Mutations in a minibinder directed at a Cro/CI family transcriptional regulator

The target was a Cro/CI family transcriptional regulator from Enterobacteriaceae, possibly a single domain of it.

Target sequence: MNIAQHLAATLKTLRQQRGWSLSRLAEETGVSKAMLGQIERNESSPTVATLWKIATGLNVPFSAFIVRTPAPRPPRLIRSSRRWW

Starting minibinder sequence: SNDDDDDDDAANAAADNNEDADLAGFNIARLIRATEPTIRDLRRRLRRADGELAELIRQLLRMLERFLRKLRRRLAASQ

Here is the predicted structure of the unmutated complex.
Amino acid sequence: MNIAQHLAATLKTLRQQRGWSLSRLAEETGVSKAMLGQIERNESSPTVATLWKIATGLNVPFSAFIVRTPAPRPPRLIRSSRRWW
Amino acid sequence: SNDDDDDDDAANAAADNNEDADLAGFNIARLIRATEPTIRDLRRRLRRADGELAELIRQLLRMLERFLRKLRRRLAASQ
């Protein structure tokens, strides 16, 4: 499987779990709405810098992008309270 | 401006995927310190993975290793 397909599905899942629009995700991450949409539709592969911005805005560790998307169990538990500043 | 403008304005995705602009907004040394342990963790996970997961981890590791080399180059140039 292609990493871009996996990232697209994972991003969509993480956003939908929060009930966020693409506009809200753009605001929280600093990544343009157009780019986020292209990533979710597997039309563009994000750079690592973009992935770090997305993880920070979602408040998840970078490893959240590796967990399989169809049944993700994001580590949103309070035990992991480290934040990426 | 005030509300969600939830449109199909997906036409202009220029420049936001530009790593140079993104890196100007980050502390490079801090990114290196975050990226190094991420690579180590993924290498550990790769040893226990197989099939499709191993392929995904390998692809992400290549991206991160390239990224780390780029970060170190930029840090050295800034000093």

Every structure and binding outcome described here came from prediction, and none from measurement.

Step 1. Q59F scored far below the starting design. Gln59, on the binder's fourth helix, had hydrogen-bonded to the backbone of target Met1 and Ile3 while resting against Ile3. Phenylalanine kept only the nonpolar contact, and binder Leu60 lost touch with target Phe62. The exposed backbone at the target's N-terminus probably needed a polar partner, which an aromatic ring could not supply.

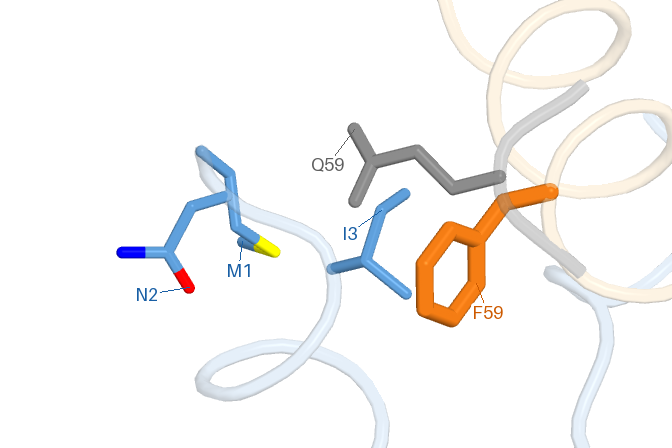
Q59F beside target Met1, Asn2 and Ile3, with the old side chain in gray, the new one in orange and target residues in blue. Only one of the repeated predictions is pictured each time, with dashes for its possible hydrogen bonds; some don't hold up in repeat predictions, and the text doesn't count them.

Step 2. R30P scored level with the starting design. Arg30, on the binder's third helix, had lain against target Trp85 and hydrogen-bonded to its backbone, whereas proline made no lasting contact. This interaction with the target's C-terminal tail apparently contributed little. Arg30 was retained.

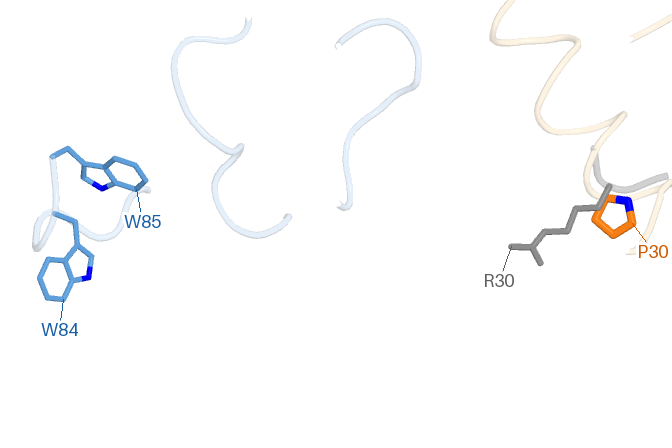
R30P near target Trp84 and Trp85.

Step 3. L53R was predicted to destabilize the complex. Leu53, on the binder's fourth helix, had only grazed target Ile66, and arginine grazed Val67 instead. Elsewhere, binder Ile57 and Leu60 lost their contacts with target Ile66 and Phe62, and binder Asn17 its hydrogen bond to the backbone of target Ser45. A charged side chain here may have unsettled the neighboring hydrophobic packing.

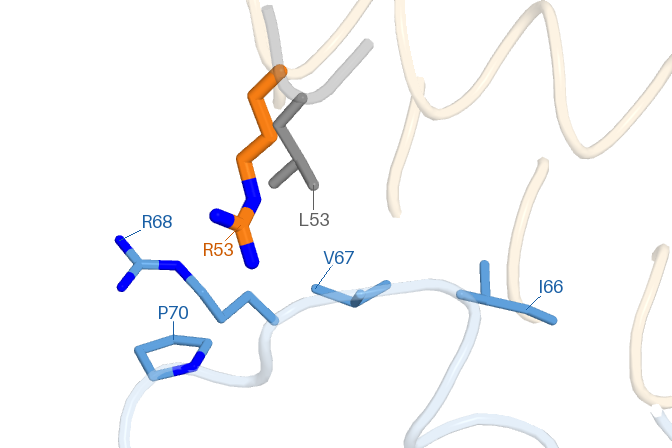
L53R with target Ile66, Val67, Arg68 and Pro70.

Step 4. With D41L, the model found binding about as likely as before. Aspartate and leucine at this position on the binder's third helix both made only marginal contact with target Ser63. A nonpolar side chain presumably had little to gain beside a serine hydroxyl, and the mutation was not kept.

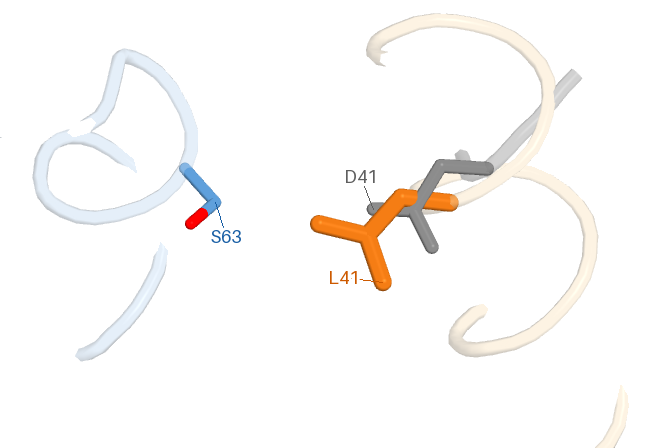
D41L beside target Ser63.

Step 5. D41E scored above the starting design. Glutamate formed a hydrogen bond with target Ser63, which aspartate had merely brushed, although binder Leu64 lost its contact with target Val48. With the charge unchanged, the likely explanation was the extra methylene, which brought the carboxylate within reach of the serine. This variant became the working design.

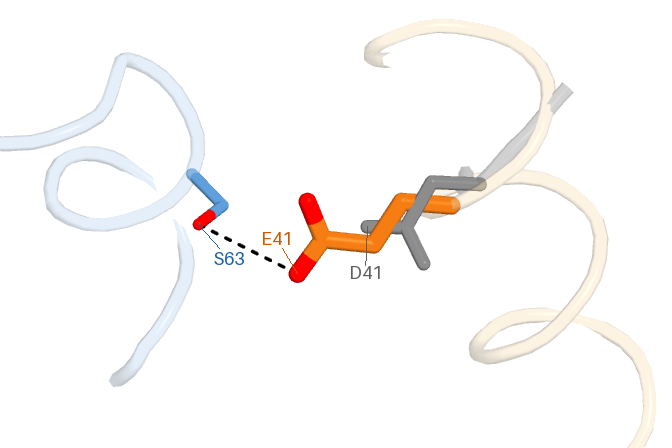
D41E beside target Ser63.

Step 6. F26L made binding less likely, by the model. From a binder loop, Phe26 had packed against target Trp52 and Lys53, while leucine held no consistent contact. Binder Asp16 and Asp22 also lost their contacts with target Met35 and Ala49, respectively. Leucine probably lacked the reach and flat face needed to cover the tryptophan and the lysine's aliphatic stem.

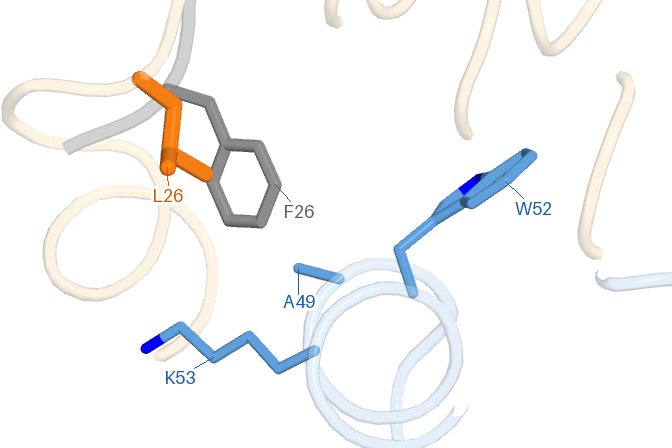
F26L with target Ala49, Trp52 and Lys53.

Step 7. L64T was predicted to destabilize the complex greatly. Leu64, on the binder's fourth helix, had sat against target Phe62, but threonine only skimmed Phe62 and Val48. The binder shifted on the target, and its Leu56 picked up a contact with target Met1. A shorter, partly polar side chain seemed unable to fill this hydrophobic site.

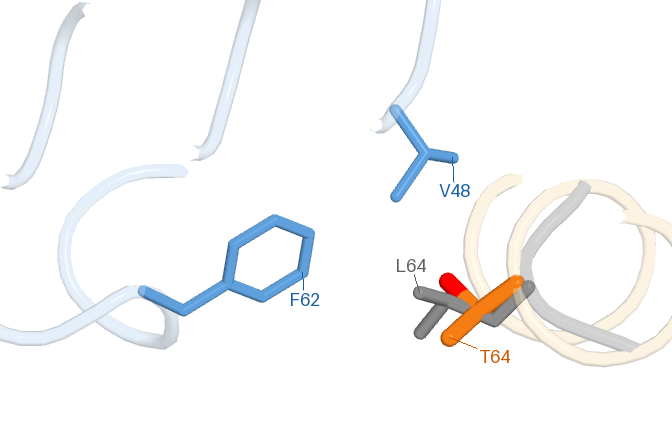
L64T near target Val48 and Phe62, with the old binder superimposed on the new pose.

Step 8. The pair L23I/I57L scored far below the working design. On the binder's second helix, isoleucine at position 23 gave up leucine's faint contact with target Ala49. On the fourth, leucine at position 57 met target Ile66 as isoleucine had, and binder Leu64 regained target Val48. These modest changes did not explain so large a drop, and neither mutation could be singled out.

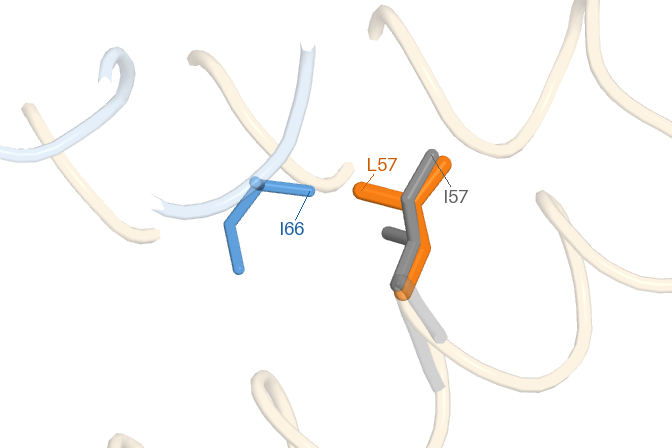
I57L, one mutation of the pair, beside target Ile66.

Step 9. L64G left the binder much less likely to bind, by the model. The side chain that had met target Phe62 was gone, and the binder could no longer be placed reliably. Glycine probably left a cavity in the interface and may also have weakened the fourth helix.

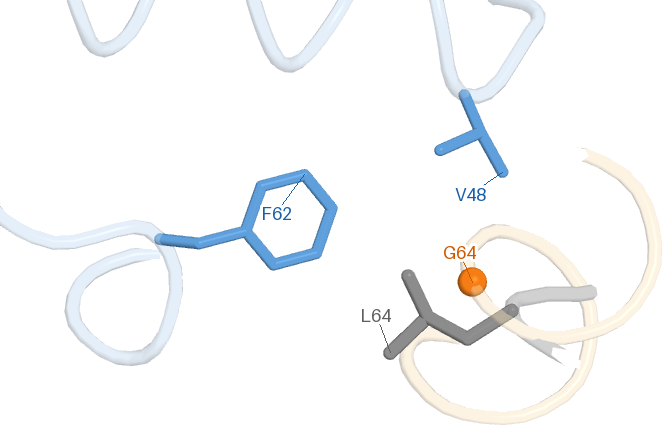
L64G near target Val48 and Phe62, with the variant superimposed on the earlier design's pose.

Step 10. For L64K, the prediction was a severely destabilized complex. Lysine replaced the leucine that had rested on target Phe62, and no trustworthy binding arrangement emerged. Lysine had ample length but would presumably have buried a charge among nonpolar residues. Together with threonine and glycine, it suggested that binder position 64 needed both bulk and hydrophobicity.

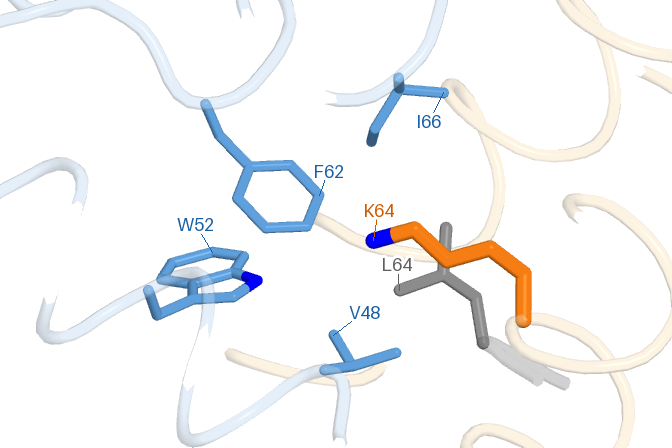
L64K with target Val48, Trp52, Phe62 and Ile66.

Step 11. D9R/L31K scored below the working design. On the binder's first helix, Arg9 packed against target Ala34, which aspartate had scarcely reached. On the third, Lys31 gave up leucine's contact with target Trp52 and only brushed Trp85. Binder Leu64 regained target Val48, while binder Phe26 lost target Lys53. Uncovering Trp52 was a plausible cost, but the mutations were not tested separately.

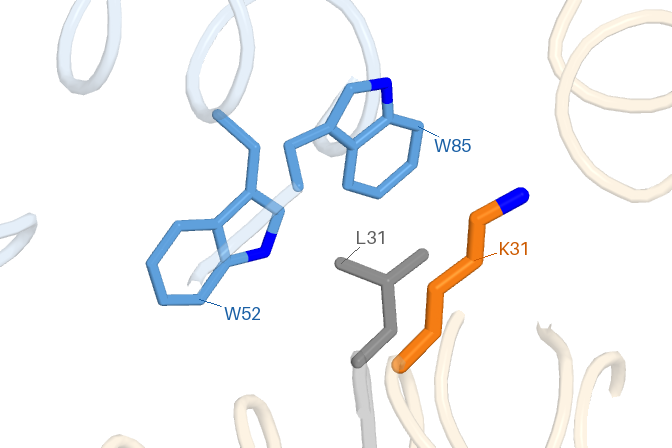
L31K, one mutation of the pair, with target Trp52 and Trp85.

Step 12. Binding became far less likely with L56W, according to the model. Leu56, on the binder's fourth helix, had nestled against target Asn2, Ile3 and His6. Tryptophan kept Ile3 and His6, lost Asn2 and extended to Ile66 and Val67. The wider reach brought no benefit, perhaps because the indole was too bulky for a space that leucine already fitted.

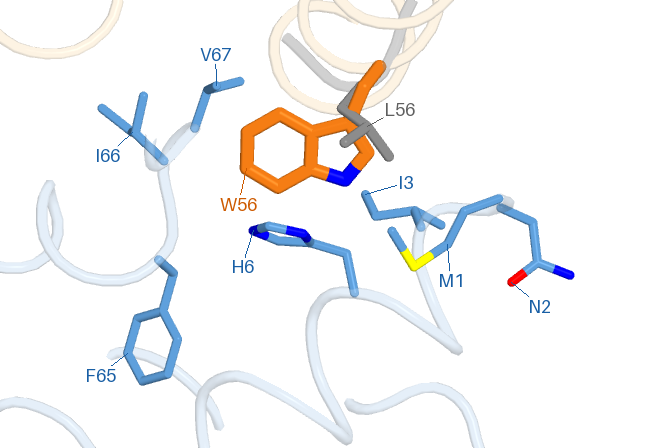
L56W among target Asn2, Ile3, His6, Ile66 and Val67.

Step 13. N17G was predicted neither to stabilize nor to destabilize the complex appreciably. Asn17, on the binder's first helix, had touched target Met35 in the working design. Glycine had no persistent contact, and neighboring binder Asp16 lost Met35 too. The asparagine side chain therefore appeared dispensable, although the mutation was not carried forward.

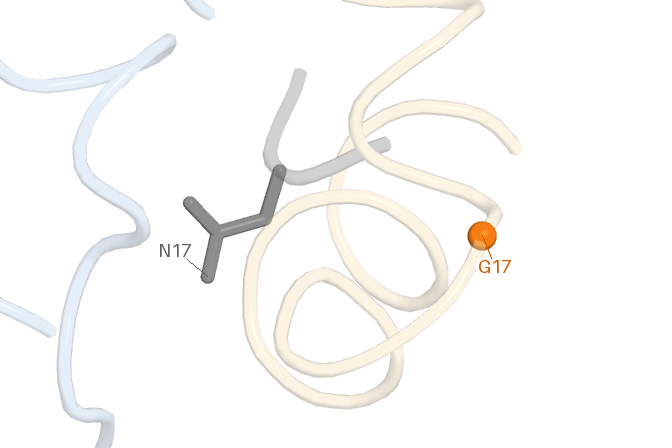
N17G, with the old binder superimposed on the new pose and no target residue near enough to be drawn.

Step 14. D22N scored far below the working design. Asp22, on the binder's second helix, had touched target Ala49, hydrogen-bonded to Thr50 and formed a salt bridge with Lys53. Asparagine kept only a hydrogen bond to Lys53, and binder Ile57 lost target Ile66. The short amide apparently gave up the hold on Ala49 and Thr50 without providing an adequate substitute.

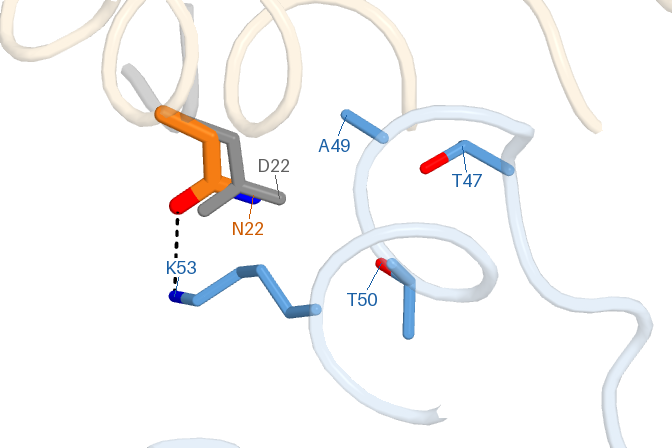
D22N with target Thr47, Ala49, Thr50 and Lys53.

Step 15. I57W was expected to destabilize the complex markedly. Tryptophan still met target Ile66, as isoleucine had, but the binder moved. Its Leu23 gained target Ala49, while its Asp16 and Leu60 lost target Met35 and Phe62, respectively. The large ring may have pushed the fourth helix out of its close fit with the target's hydrophobic surface.

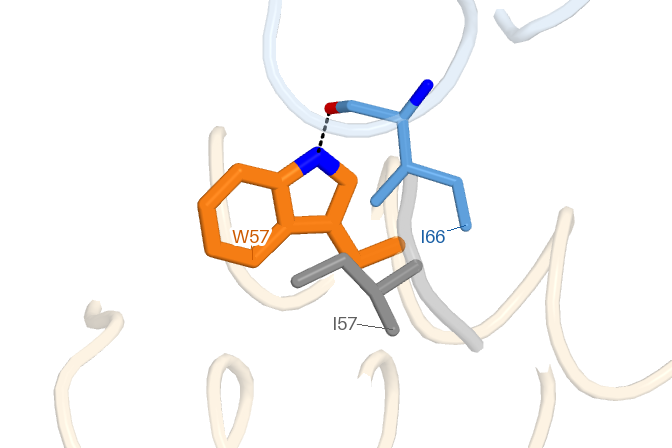
I57W beside target Ile66.

Step 16. By the model, L23M lowered the likelihood of binding. Methionine did not maintain leucine's light touch on target Ala49, and adjacent binder Asp22 lost that residue as well. Since isoleucine had also lost this contact in step 8, the shape of leucine may have helped to seat the binder's second helix.

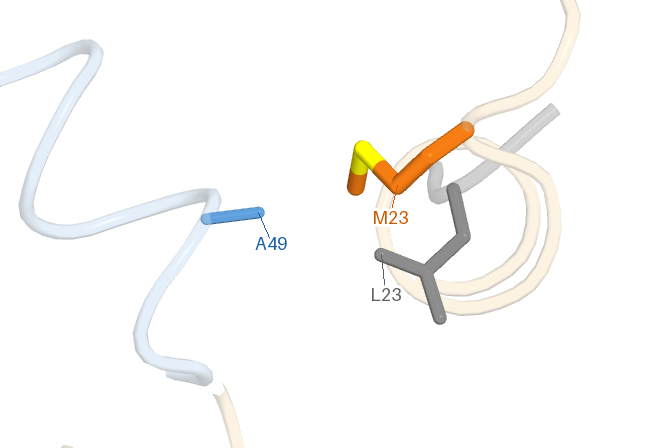
L23M near target Ala49.

Step 17. E52A scored below the working design. Glu52, on the binder's fourth helix, had made only a glancing contact with target Met1, and alanine made no stable one. So small a change did not readily account for the result, although the lost negative charge might have mattered against this basic target.

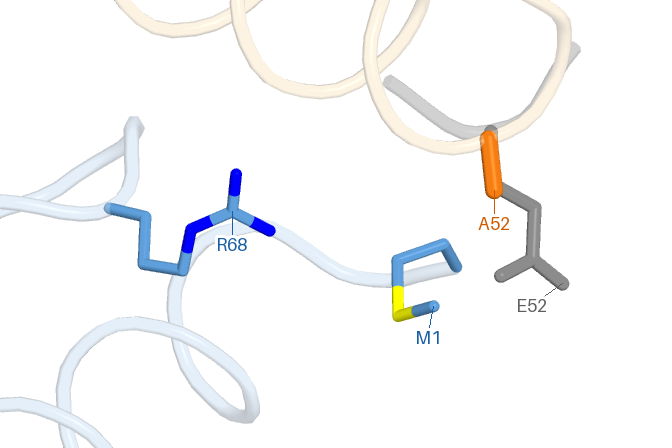
E52A with target Met1 and Arg68.

Step 18. D22Q was predicted to stabilize the complex. Glutamine kept aspartate's contact with target Ala49 and its hydrogen bond to Thr50, and added one to Thr47, while the salt bridge with Lys53 disappeared. A negative charge thus appeared unnecessary here. The contrast with asparagine suggested that the amide needed glutamine's extra length to reach the threonines. The mutation joined D41E in the working design.

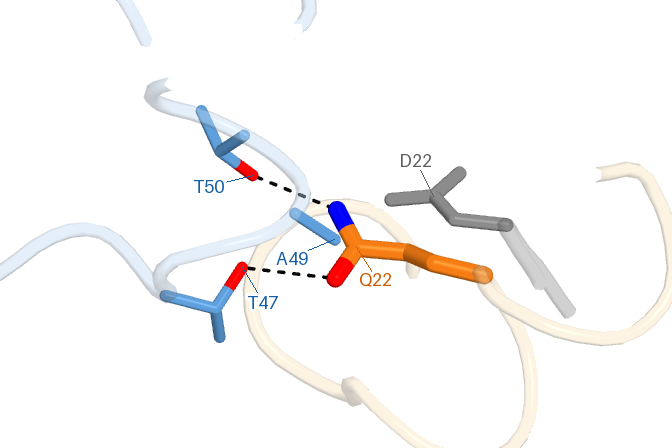
D22Q with target Thr47, Ala49 and Thr50, the old binder superimposed on the new pose.

Step 19. N17A/G25Q made the binder more likely to bind, by the model. Ala17 only brushed target Met35 and Thr47, where asparagine had packed against Met35. On the binder's second helix, Gln25 lightly touched target Lys53, whereas glycine had grazed Trp85. Such weak contacts did not explain the gain. Both new residues favor helices more than those they replaced, which may have steadied the binder, but their contributions could not be separated. Both were kept.

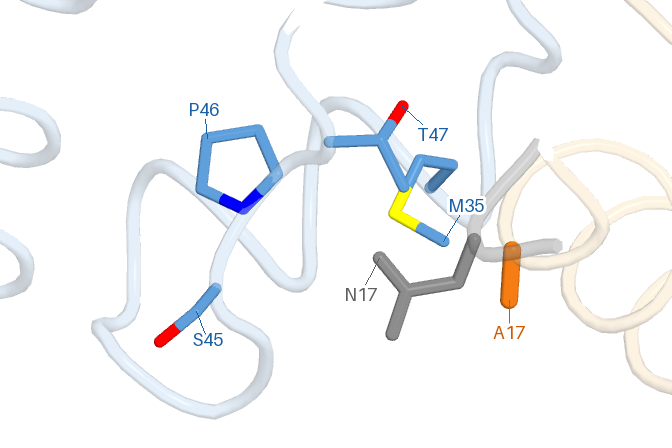
N17A, one mutation of the pair, with target Met35, Ser45, Pro46 and Thr47.

The best design overall carried N17A/D22Q/G25Q/D41E. It scored far above the starting design, and its interface was predicted with confidence.

Final minibinder sequence: SNDDDDDDDAANAAADANEDAQLAQFNIARLIRATEPTIRELRRRLRRADGELAELIRQLLRMLERFLRKLRRRLAASQ

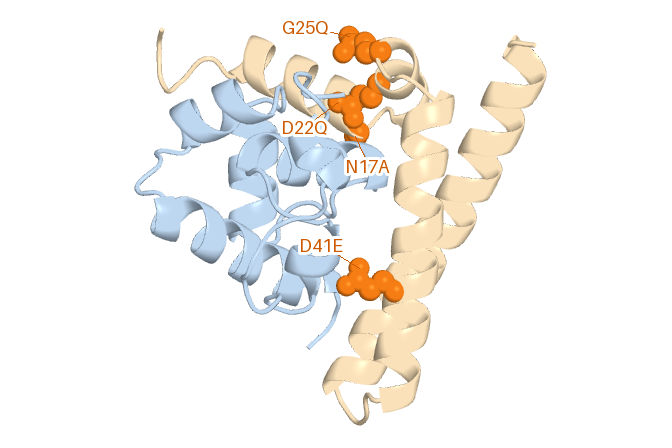
The final complex, with the target in pale blue, the binder in pale orange and side chains that differ from the start as orange spheres.

Taken together, the predictions favored a binder that covered the target's hydrophobic surface with closely fitting nonpolar side chains. On the fourth helix, binder Leu56 met target Ile3 and His6, Ile57 met Ile66, Leu60 met Phe62 and Ile66, and Leu64 met Phe62. Binder Met63 and Phe67 extended this surface over target Val48, and binder Leu31, Ala34 and Phe67 covered target Trp52, though none of these was mutated alone. An aromatic ring was preferred to leucine at binder position 26, which finally lay against target Ala49, Lys53 and Trp85.

Around this core, the predictions favored polar side chains long enough to reach their partners: binder Gln59 for the backbone of target Ile3, Glu41 for target Ser63, and Gln22 for target Thr50, the hydrogen bond it retained in the final design. Binder Asp16 and Glu19, never varied, also formed hydrogen bonds, the former with target Ser32 and the latter with the backbone of target Val48 and Ala49. Binder positions 17 and 30 were tolerant of the substitutions tried.

The predictions argued most strongly against small, polar or charged residues at binder position 64, tryptophan at 56 or 57, phenylalanine at 59 and asparagine at 22. They also disfavored arginine at 53, methionine at 23 and alanine at 52, even though the original residues there made little direct contact with the target.